User: What chemical problem does this site pose for a binder?

Advisor: The target, an HTH domain protein from Halobacterium, mixes hydrophobic side chains with exposed loop backbone and many acidic groups. A binder has to cover the oily parts while accommodating the polar ones. All structures and outcomes here are computed predictions, untested by experiment.

User: Here are the sequences.

Target: MNDTTDACTAPHDDCGIAGETLETVAFLARSEHRLGVLALLDGTARTRSDLEAHTDATRVTLSRVLNDLTERSLIEHDPSSNAYTLTQFGALVYRDFDRLLGTVAVGQALPSVINRLPVDWFDFDLQCLAGSEHVGTEQADPLAAARVVAGAVGAADSCRSLLGTFISLPMYTFGEAVRKGTAPSVTVIADAEVAATMTEDAALRERWEAIEAGTDRTTYYRIGERVPCSVDLIDGETVFLTVNRHQDAGFDVLRSTHPDVVAWAHATIESMQAGAVPLSQAARADD

Starting design, a 64-residue minibinder: SNEEIIEEIEELIEILEDALEEFEEQEEYIEENGIEGPSEQFKNHKIQLERAIKYLKKRLEELQ

Here is the predicted structure of the unmutated complex.
């Protein structure tokens, strides 16, 4: 109604709330120093001197940042301790910003894989994969990804695997390691589709049966459900995730040592193994 | 040594070629008997065998 009020100086600002919300987000997004100060204060109080020691901002810039963040109620100053802390509002905003930045970082680091990751299956924040190494099936070296998995298994002391995407090469190279007496300890849990492939193909069946006969350190199991990707847990500390491309028999492998990814892999494999049956038992029942 | 690597590659190629031949015999049986088509992972196994054999033969030529 009245377009001349002090609260509404522009036509689109009459109710103001959406514009102010977007402006606050943009205010934080445009400055590494603003986000840097919030990060330094996450879970801790710091004096201006502490902040100066941990930032490359000038004293003038830091003073401006502190004043601007205080004016927006994202941080507060305690005169008795001469320290800054996050407000509850500032802590909530910063943690959501950090998660968003992490998601964007993973999408930029893994652009060919991000849309096929089974994110609802993970119990860890997606940003835990930002430091992952990626190798995929490529025209110039179609075995690169398979060799990464096979090499890691062959060099390990132990491996626990949950297979949702079947990769042919490791079974043959691992079978040769067993025949030569050099194989590590391996537990393999195949999902319903991988298990069907392994029991229905005569050459594959002969191969994994020979592996089990050739060593007491390798056991094949199956579960009755599908899993969205393969998980290889190497020496209890390195995780390989294998994601099917669903085209041209291609797949992508991610390698991670992130503690939350490793912990998730341990829990997931243990949970699935609780319901698993020996593959040899399942194969004979179907005969 | 290079000679040992070459022998390992040659042995693996033979194993994979035998596996591919058995797979193709099974495909022919399935087709001739009107059995429903294989799963995605079964078809992918064949493609992976073919790629591995081709790549290993290329690597063998480069070492010789």
């Amino acid at each position: 109604m009245n377009d001349t009020t002090d609260a509404c100086t522009a036509p689109h600002d009459d109710c103001g709330i959406a514009g102010e919300t977007l402006e606050t987000v943009a205010f934080l997004a445009r400055s590494e120093h603003r986000l840097g100060v919030l990060a330094l204060l996450d879970g801790t109080a710091r004096t201006r001197s502490d902040l100066e020691a941990h930032t490359d901002a000038t004293r003038v810039t830091l003073s401006r940042v502190l004043n601007d963040l205080t004016e927006r109620s994202l941080i507060e100053h305690d005169p008795s301790s001469n320290a800054y802390t996050l407000t509850q509002f500032g802590a909530l905003v910063y943690r959501d910003f950090d998660r968003l930045l992490g998601t964007v970082a993973v999408g930029q680091a893994l652009p060919s894989v991000i849309n096929r990751l089974p994110v609802d299956w993970f119990d860890f924040d997606l940003q835990c994969l930002a430091g992952s190494e990626h190798v995929g099936t490529e025209q110039a070296d179609p075995l690169a990804a398979a060799r990464v998995v096979a090499g890691a298994v062959g060099a390990a002391d132990s491996c626990r695997s949950l297979l949702g995407t079947f990769i042919s090469l490791p079974m043959y190279t691992f079978g040769e390691a067993v025949r030569k007496g050099t194989a590590p300890s391996v537990t393999v849990i195949a999902d319903a589709e991988v298990a069907a492939t392994m029991t229905e193909d005569a050459a594959l069946r002969e191969r994994w049966e020979a592996i089990e006969a050739g060593t007491d350190r390798t056991t094949y199991y199956r579960i009755g459900e599908r899993v969205p990707c393969s998980v290889d847990l190497i020496d209890g500390e390195t995780v390989f995730l294998t994601v099917n491309r669903h085209q041209d028999a291609g797949f992508d492998v991610l390698r991670s040592t992130h503690p939350d990814v490793v912990a998730w892999a341990h829990a997931t494999i243990e949970s699935m193994q609780a319901g698993a049956v020996p593959l040899s038992q399942a194969a004979r029942a179907d005969d | 040594s290079n000679e040992e690597i070459i022998e390992e590659i040659e042995e693996l190629i033979e194993i994979l070629e035998d596996a591919l031949e058995e797979f193709e015999e099974q495909e022919e049986y399935i087709e001739e008997n009107g059995i429903e088509g294989p799963s995605e992972q079964f078809k992918n196994h064949k493609i992976q065998l073919e790629r591995a054999i081709k790549y290993l033969k290329k690597r063998l030529e480069e070492l010789q």

What does H45Q do in the binder's second helix?

Advisor: It is expected to hurt. H45 lies against the target's F166, Y172 and L204 and hydrogen-bonds to its S168. With glutamine, no reliable complex is predicted, perhaps because an amide can hydrogen-bond but cannot replace the ring's packing.

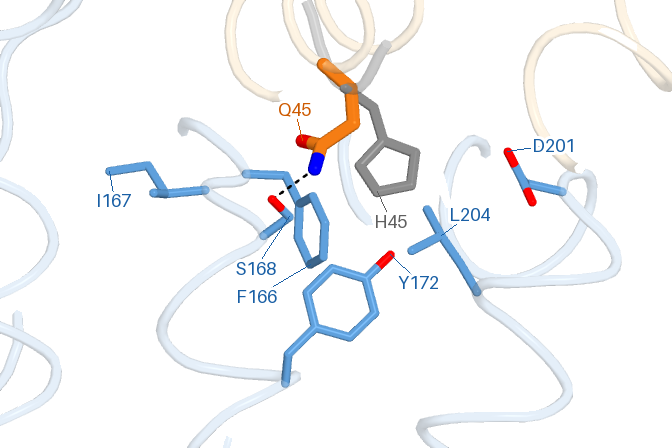
H45Q near the target's F166, S168, Y172 and L204, with the old side chain gray, the new one orange and target residues blue. In every panel, a dashed line is a polar contact in that particular model; the description keeps to bonds found in a majority of the models.

User: What about Q26L in the first helix, with E40N and F42K in the second?

Advisor: This candidate is expected to be a weaker binder than the starting design. Q26 only grazes the target's E200, but E40 hydrogen-bonds to its H246 and F42 rests on its D201. The new binding arrangement is uncertain, so no single substitution can be blamed.

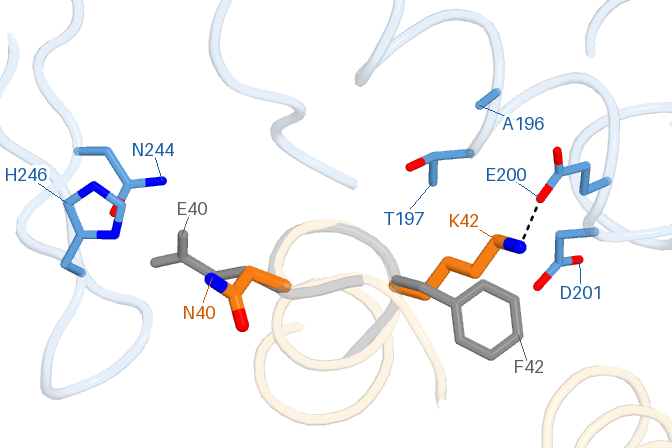
F42K and E40N near the target's T197, D201 and H246.

User: And F23Y, E27Q and N44D?

Advisor: Together they are expected to hurt. Position 23 still brushes the target's D201, position 27 has no lasting contact, and D44 meets the target's A249 as asparagine does. The binder's E40 loses hold of the target's H246, which may explain the decline.

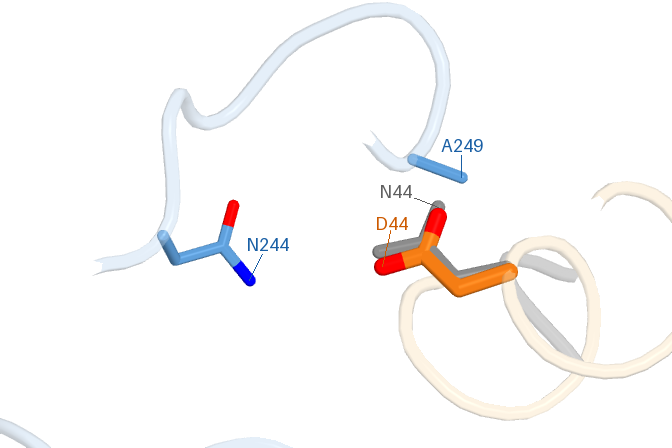
N44D beside the target's N244 and A249.

User: How does Q41Y fare, early in the second helix?

Advisor: A weaker binder is expected. Q41 hydrogen-bonds to the target's backbone at G164 and F166. Tyrosine gives no dependable placement, suggesting that this loop suits a slender amide better than a bulky ring.

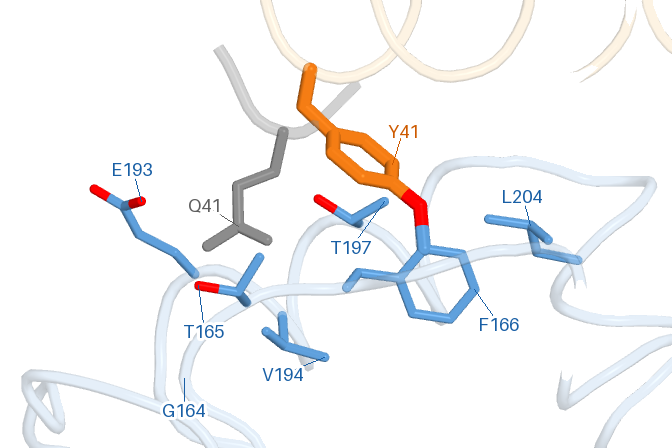
Q41Y near the target's G164, T165 and F166.

User: What happens with Q26K and Y55F?

Advisor: The pair is expected to hurt. Q26 is marginal to the interface, while Y55, late in the second helix, covers the target's D141, P142 and L143. Losing its hydroxyl might matter, but the modelled complex is too uncertain to separate the two substitutions.

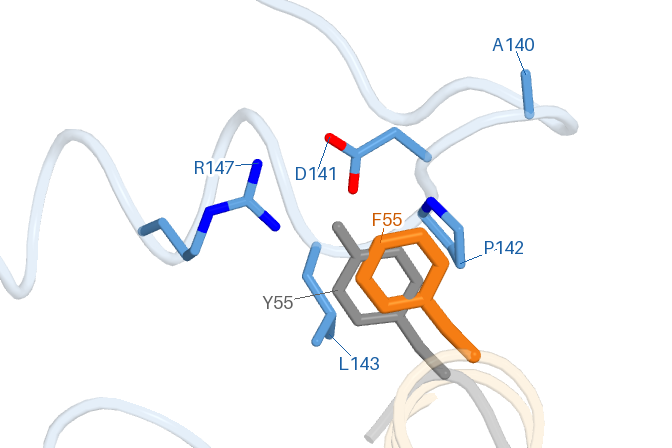
Y55F near the target's D141, P142 and L143.

User: What does E22R do in the first helix?

Advisor: This candidate is expected to be a much stronger binder and becomes the current lead. E22 sits against the target's A203, close to the like charge of its E206. Arginine keeps the A203 contact and forms a salt bridge with E206, so repulsion apparently becomes attraction. Elsewhere, the binder's R51 gains a hydrogen bond to the target's A249 backbone, and Y55 trades the target's P142 for R147.

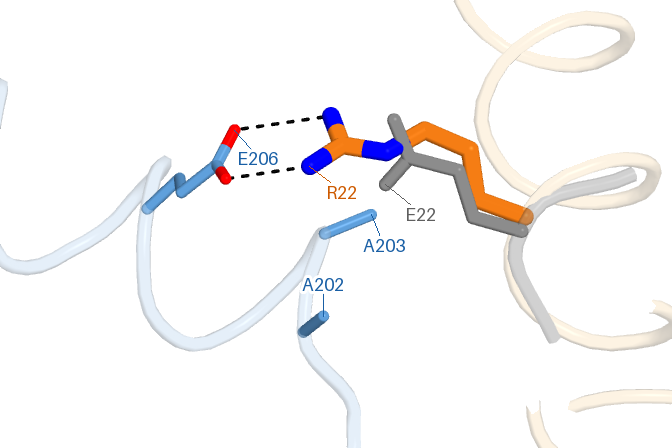
E22R beside the target's A203 and E206.

User: What if that design takes L16P, Q26M and F42Y?

Advisor: They are expected to hurt badly. In the current lead, L16 touches the target's Y172, Q26 hydrogen-bonds to its E200 and A202 backbone, and F42 lies on its T197, E200 and D201. The candidate has no trustworthy placement. Proline could disrupt the first helix, and methionine cannot replace glutamine's hydrogen bonds, though neither effect is isolated.

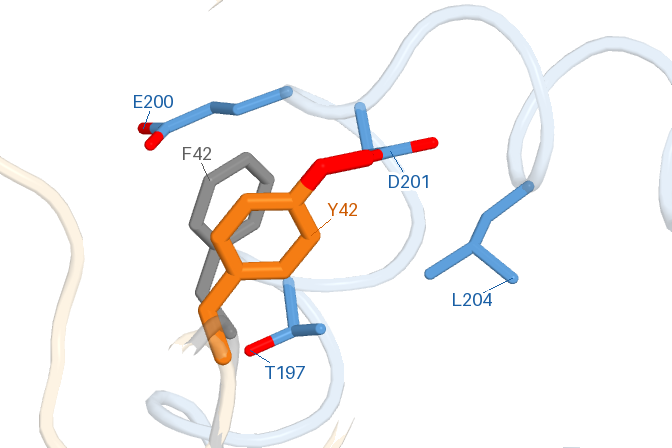
F42Y near the target's T197, E200 and D201.

User: And Y29D, F42Y and A52M?

Advisor: These are expected to help, and all three enter the current lead. Position 29 makes no steady contact either way. Y42 keeps its backbone hydrogen bond to the target's T197 and stays against T197 and D201. Where A52 reaches only the target's L143, methionine also reaches S168, L169 and Y172. Filling that largely hydrophobic patch plausibly drives the gain, but the credit belongs to the group.

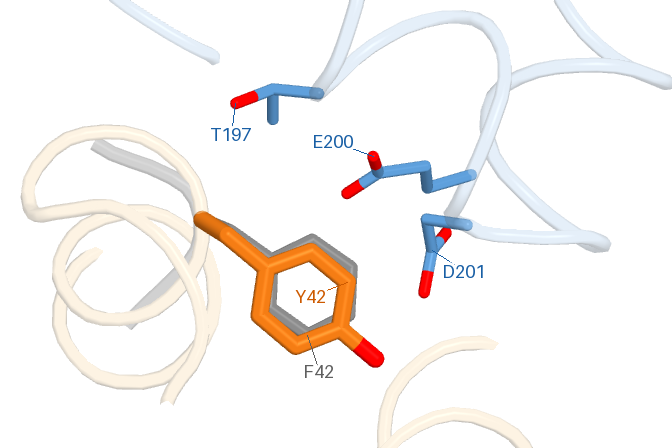
F42Y beside the target's T197, E200 and D201.

User: What do L12Y and H45Y do together?

Advisor: A much weaker binder is expected. L12, in the first helix, only skims the target's Y172, whereas Y12 meets its L143 and L169 and hydrogen-bonds to S168. Y45 keeps the target's F166 and L204 and adds T197, but loses histidine's bond to S168. The binder sits differently, so the larger rings may not fit the original arrangement.

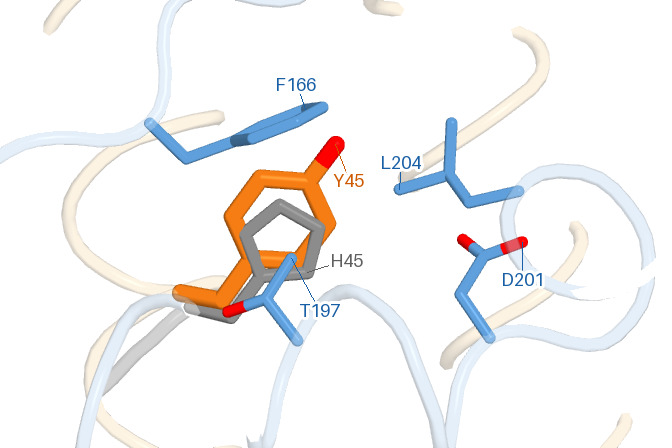
H45Y near the target's F166, T197 and L204, with the old binder laid onto the new pose.

User: How about L16F and N44D, with S39N in the binder's loop?

Advisor: The combination is expected to hurt considerably. F16 adds the target's L169 to its Y172 contact, N39 gains hydrogen bonds to the target's E193 backbone and T197, and D44 stays on its A249. However, the binder's E8 loses a salt bridge to the target's K180, and Q48 loses packing against the target's I167 and S168. Those losses may outweigh the gains.

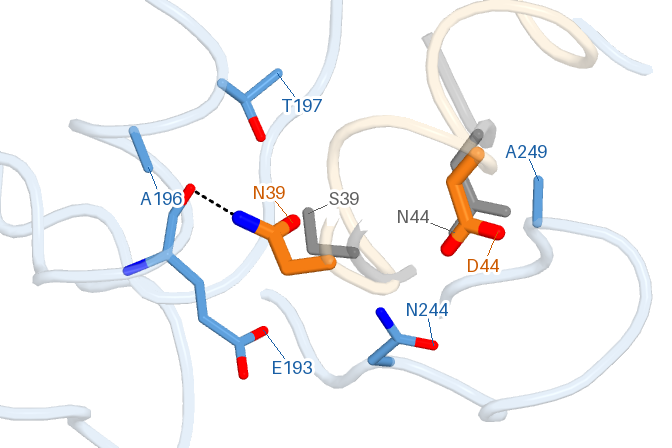
S39N and N44D near the target's E193, T197 and A249.

User: What about E8G and R22F, both in the first helix?

Advisor: This candidate is expected to be a far weaker binder. G8 cannot pair with the target's K180, and F22 gives up the bridge to its E206, only grazing A203. The binder's E11 also loses its bridge to the target's R179. This helix seems to rely on complementary charges, and glycine may destabilize it too.

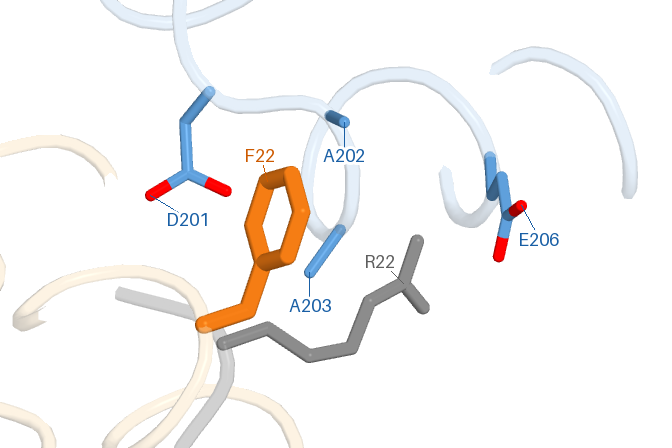
R22F near the target's A203 and E206.

User: And H45I alone?

Advisor: It is expected to hurt severely. Isoleucine keeps the target's F166 but loses L204 and the hydrogen bond to S168, and added packing along the binder's first helix does not compensate. Taken with the glutamine and tyrosine candidates, this suggests that the pocket suits a compact ring that also hydrogen-bonds.

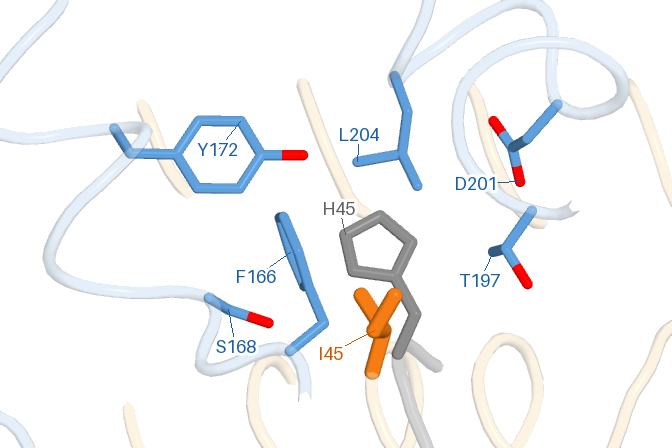
H45I near the target's F166, S168 and L204.

User: What does S39E do in the loop?

Advisor: The expected result is a much weaker binder. Serine nestles against the target's E193, while glutamate holds no steady contact, probably because the two acids repel. Nearby, the binder's Y42 loses its packing against the target's T197.

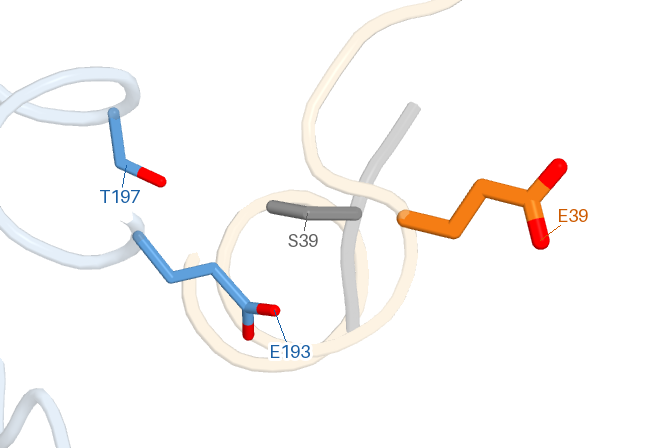
S39E near the target's E193 and T197.

User: What about E40R, next door?

Advisor: This substitution is expected to hurt greatly. E40 sits near the like-charged E193 of the target, but it also rests on the target's H246 and hydrogen-bonds to it. Arginine removes the repulsion, yet bonds only to the H246 backbone. The fit against that histidine seems to matter more than the neighbouring charge.

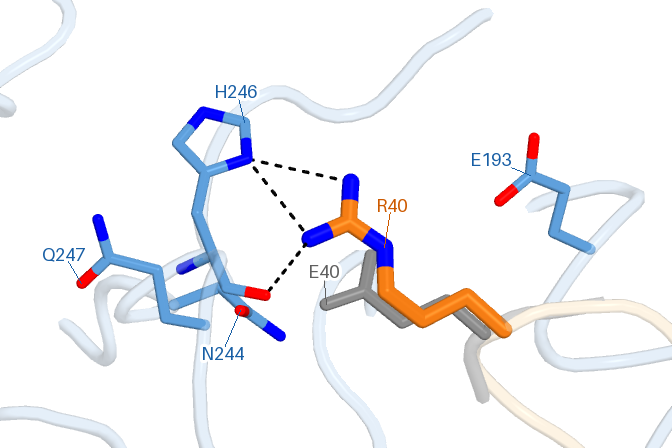
E40R near the target's E193, N244 and H246.

User: And I30R with S39N?

Advisor: The candidate is expected to be a stronger binder, and both substitutions join the current lead. I30 has no lasting contact, and R30 just reaches the target's acidic E200. N39 keeps serine's contact with the target's E193 and adds hydrogen bonds to that residue's backbone and to T197. A neutral amide seems well suited here, although arginine's charge may also contribute.

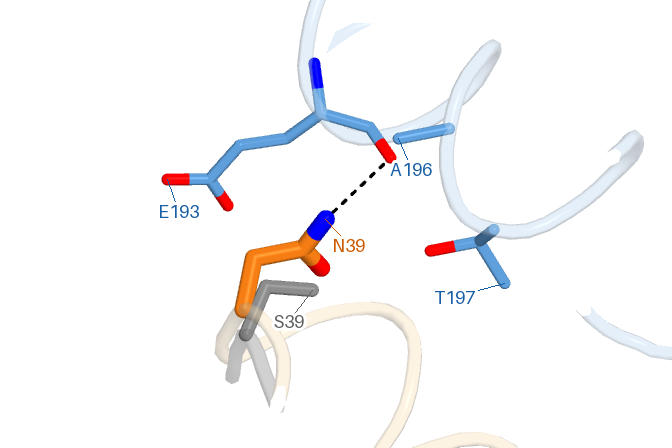
S39N beside the target's E193, A196 and T197.

User: What happens with E28K and N44D?

Advisor: Little change is expected, so the current lead stays. Position 28 has no steady contact either way, and D44 remains on the target's A249. The binder's Q41 gains a bond to the target's G164 backbone, while E40 loses one to its N244. This suggests that N44D may not be the main problem in the earlier candidates carrying it.

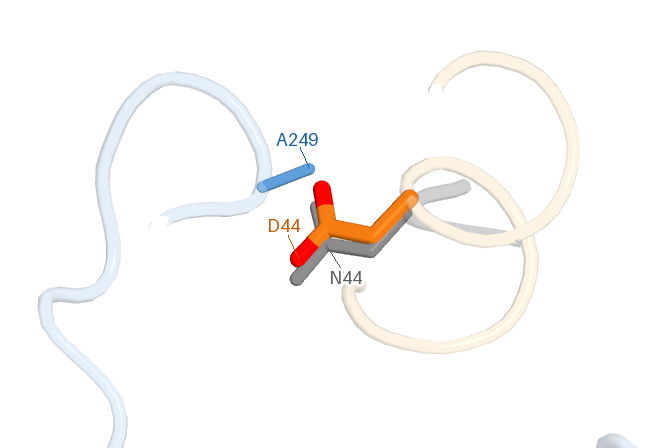
N44D beside the target's A249.

User: How do L16R, Q48R and M52F fare?

Advisor: They are expected to hurt heavily. L16 and M52 both contact the target's Y172, while Q48 hydrogen-bonds to its F166 and S168 backbone and the S168 side chain. No credible complex emerges for this candidate. New charges and a rigid ring may disrupt this close fit, but their effects cannot be separated.

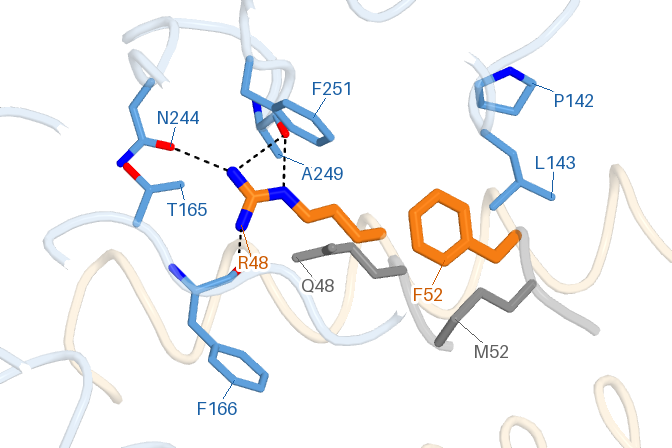
Q48R and M52F near the target's P142, L143 and F166.

User: Which design comes out best?

Advisor: The one carrying E22R, Y29D, I30R, S39N, F42Y and A52M. It is expected to be a much stronger binder than the starting design, and its interface is predicted with confidence.

Final design: SNEEIIEEIEELIEILEDALERFEEQEEDREENGIEGPNEQYKNHKIQLERMIKYLKKRLEELQ

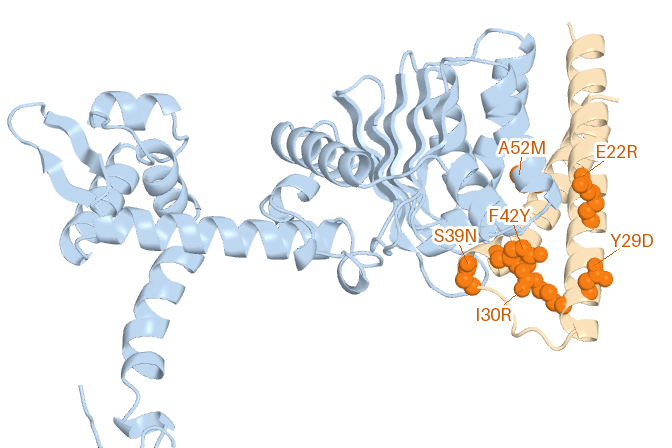
The whole final complex, with the target pale blue, the binder pale orange and side chains that differ from the start as orange spheres.

User: So what does this target want from a binder?

Advisor: The predictions favor a second helix with precise polar contacts: histidine at 45 between the target's F166, S168 and L204, glutamines at 41 and 48 for its loop backbone, and glutamate at 40 for its H246. Hydrophobic side chains surround these, with the binder's I15, L16, L49 and M52 on the target's Y172, and Y55 on its L143.

At the edges, they favor arginine at 22 opposite the target's E206, glutamate at 8 opposite its K180, and a neutral hydrogen-bonding residue such as asparagine at 39. Support for positions 8, 16, 48, 52 and 55, and for asparagine at 39, comes from grouped substitutions and is less certain.

They disfavor replacing H45, a bulky ring at 41, an acid at 39 and arginine at 40. Charge matching is expected to help where it preserves the existing fit, as it does at position 22.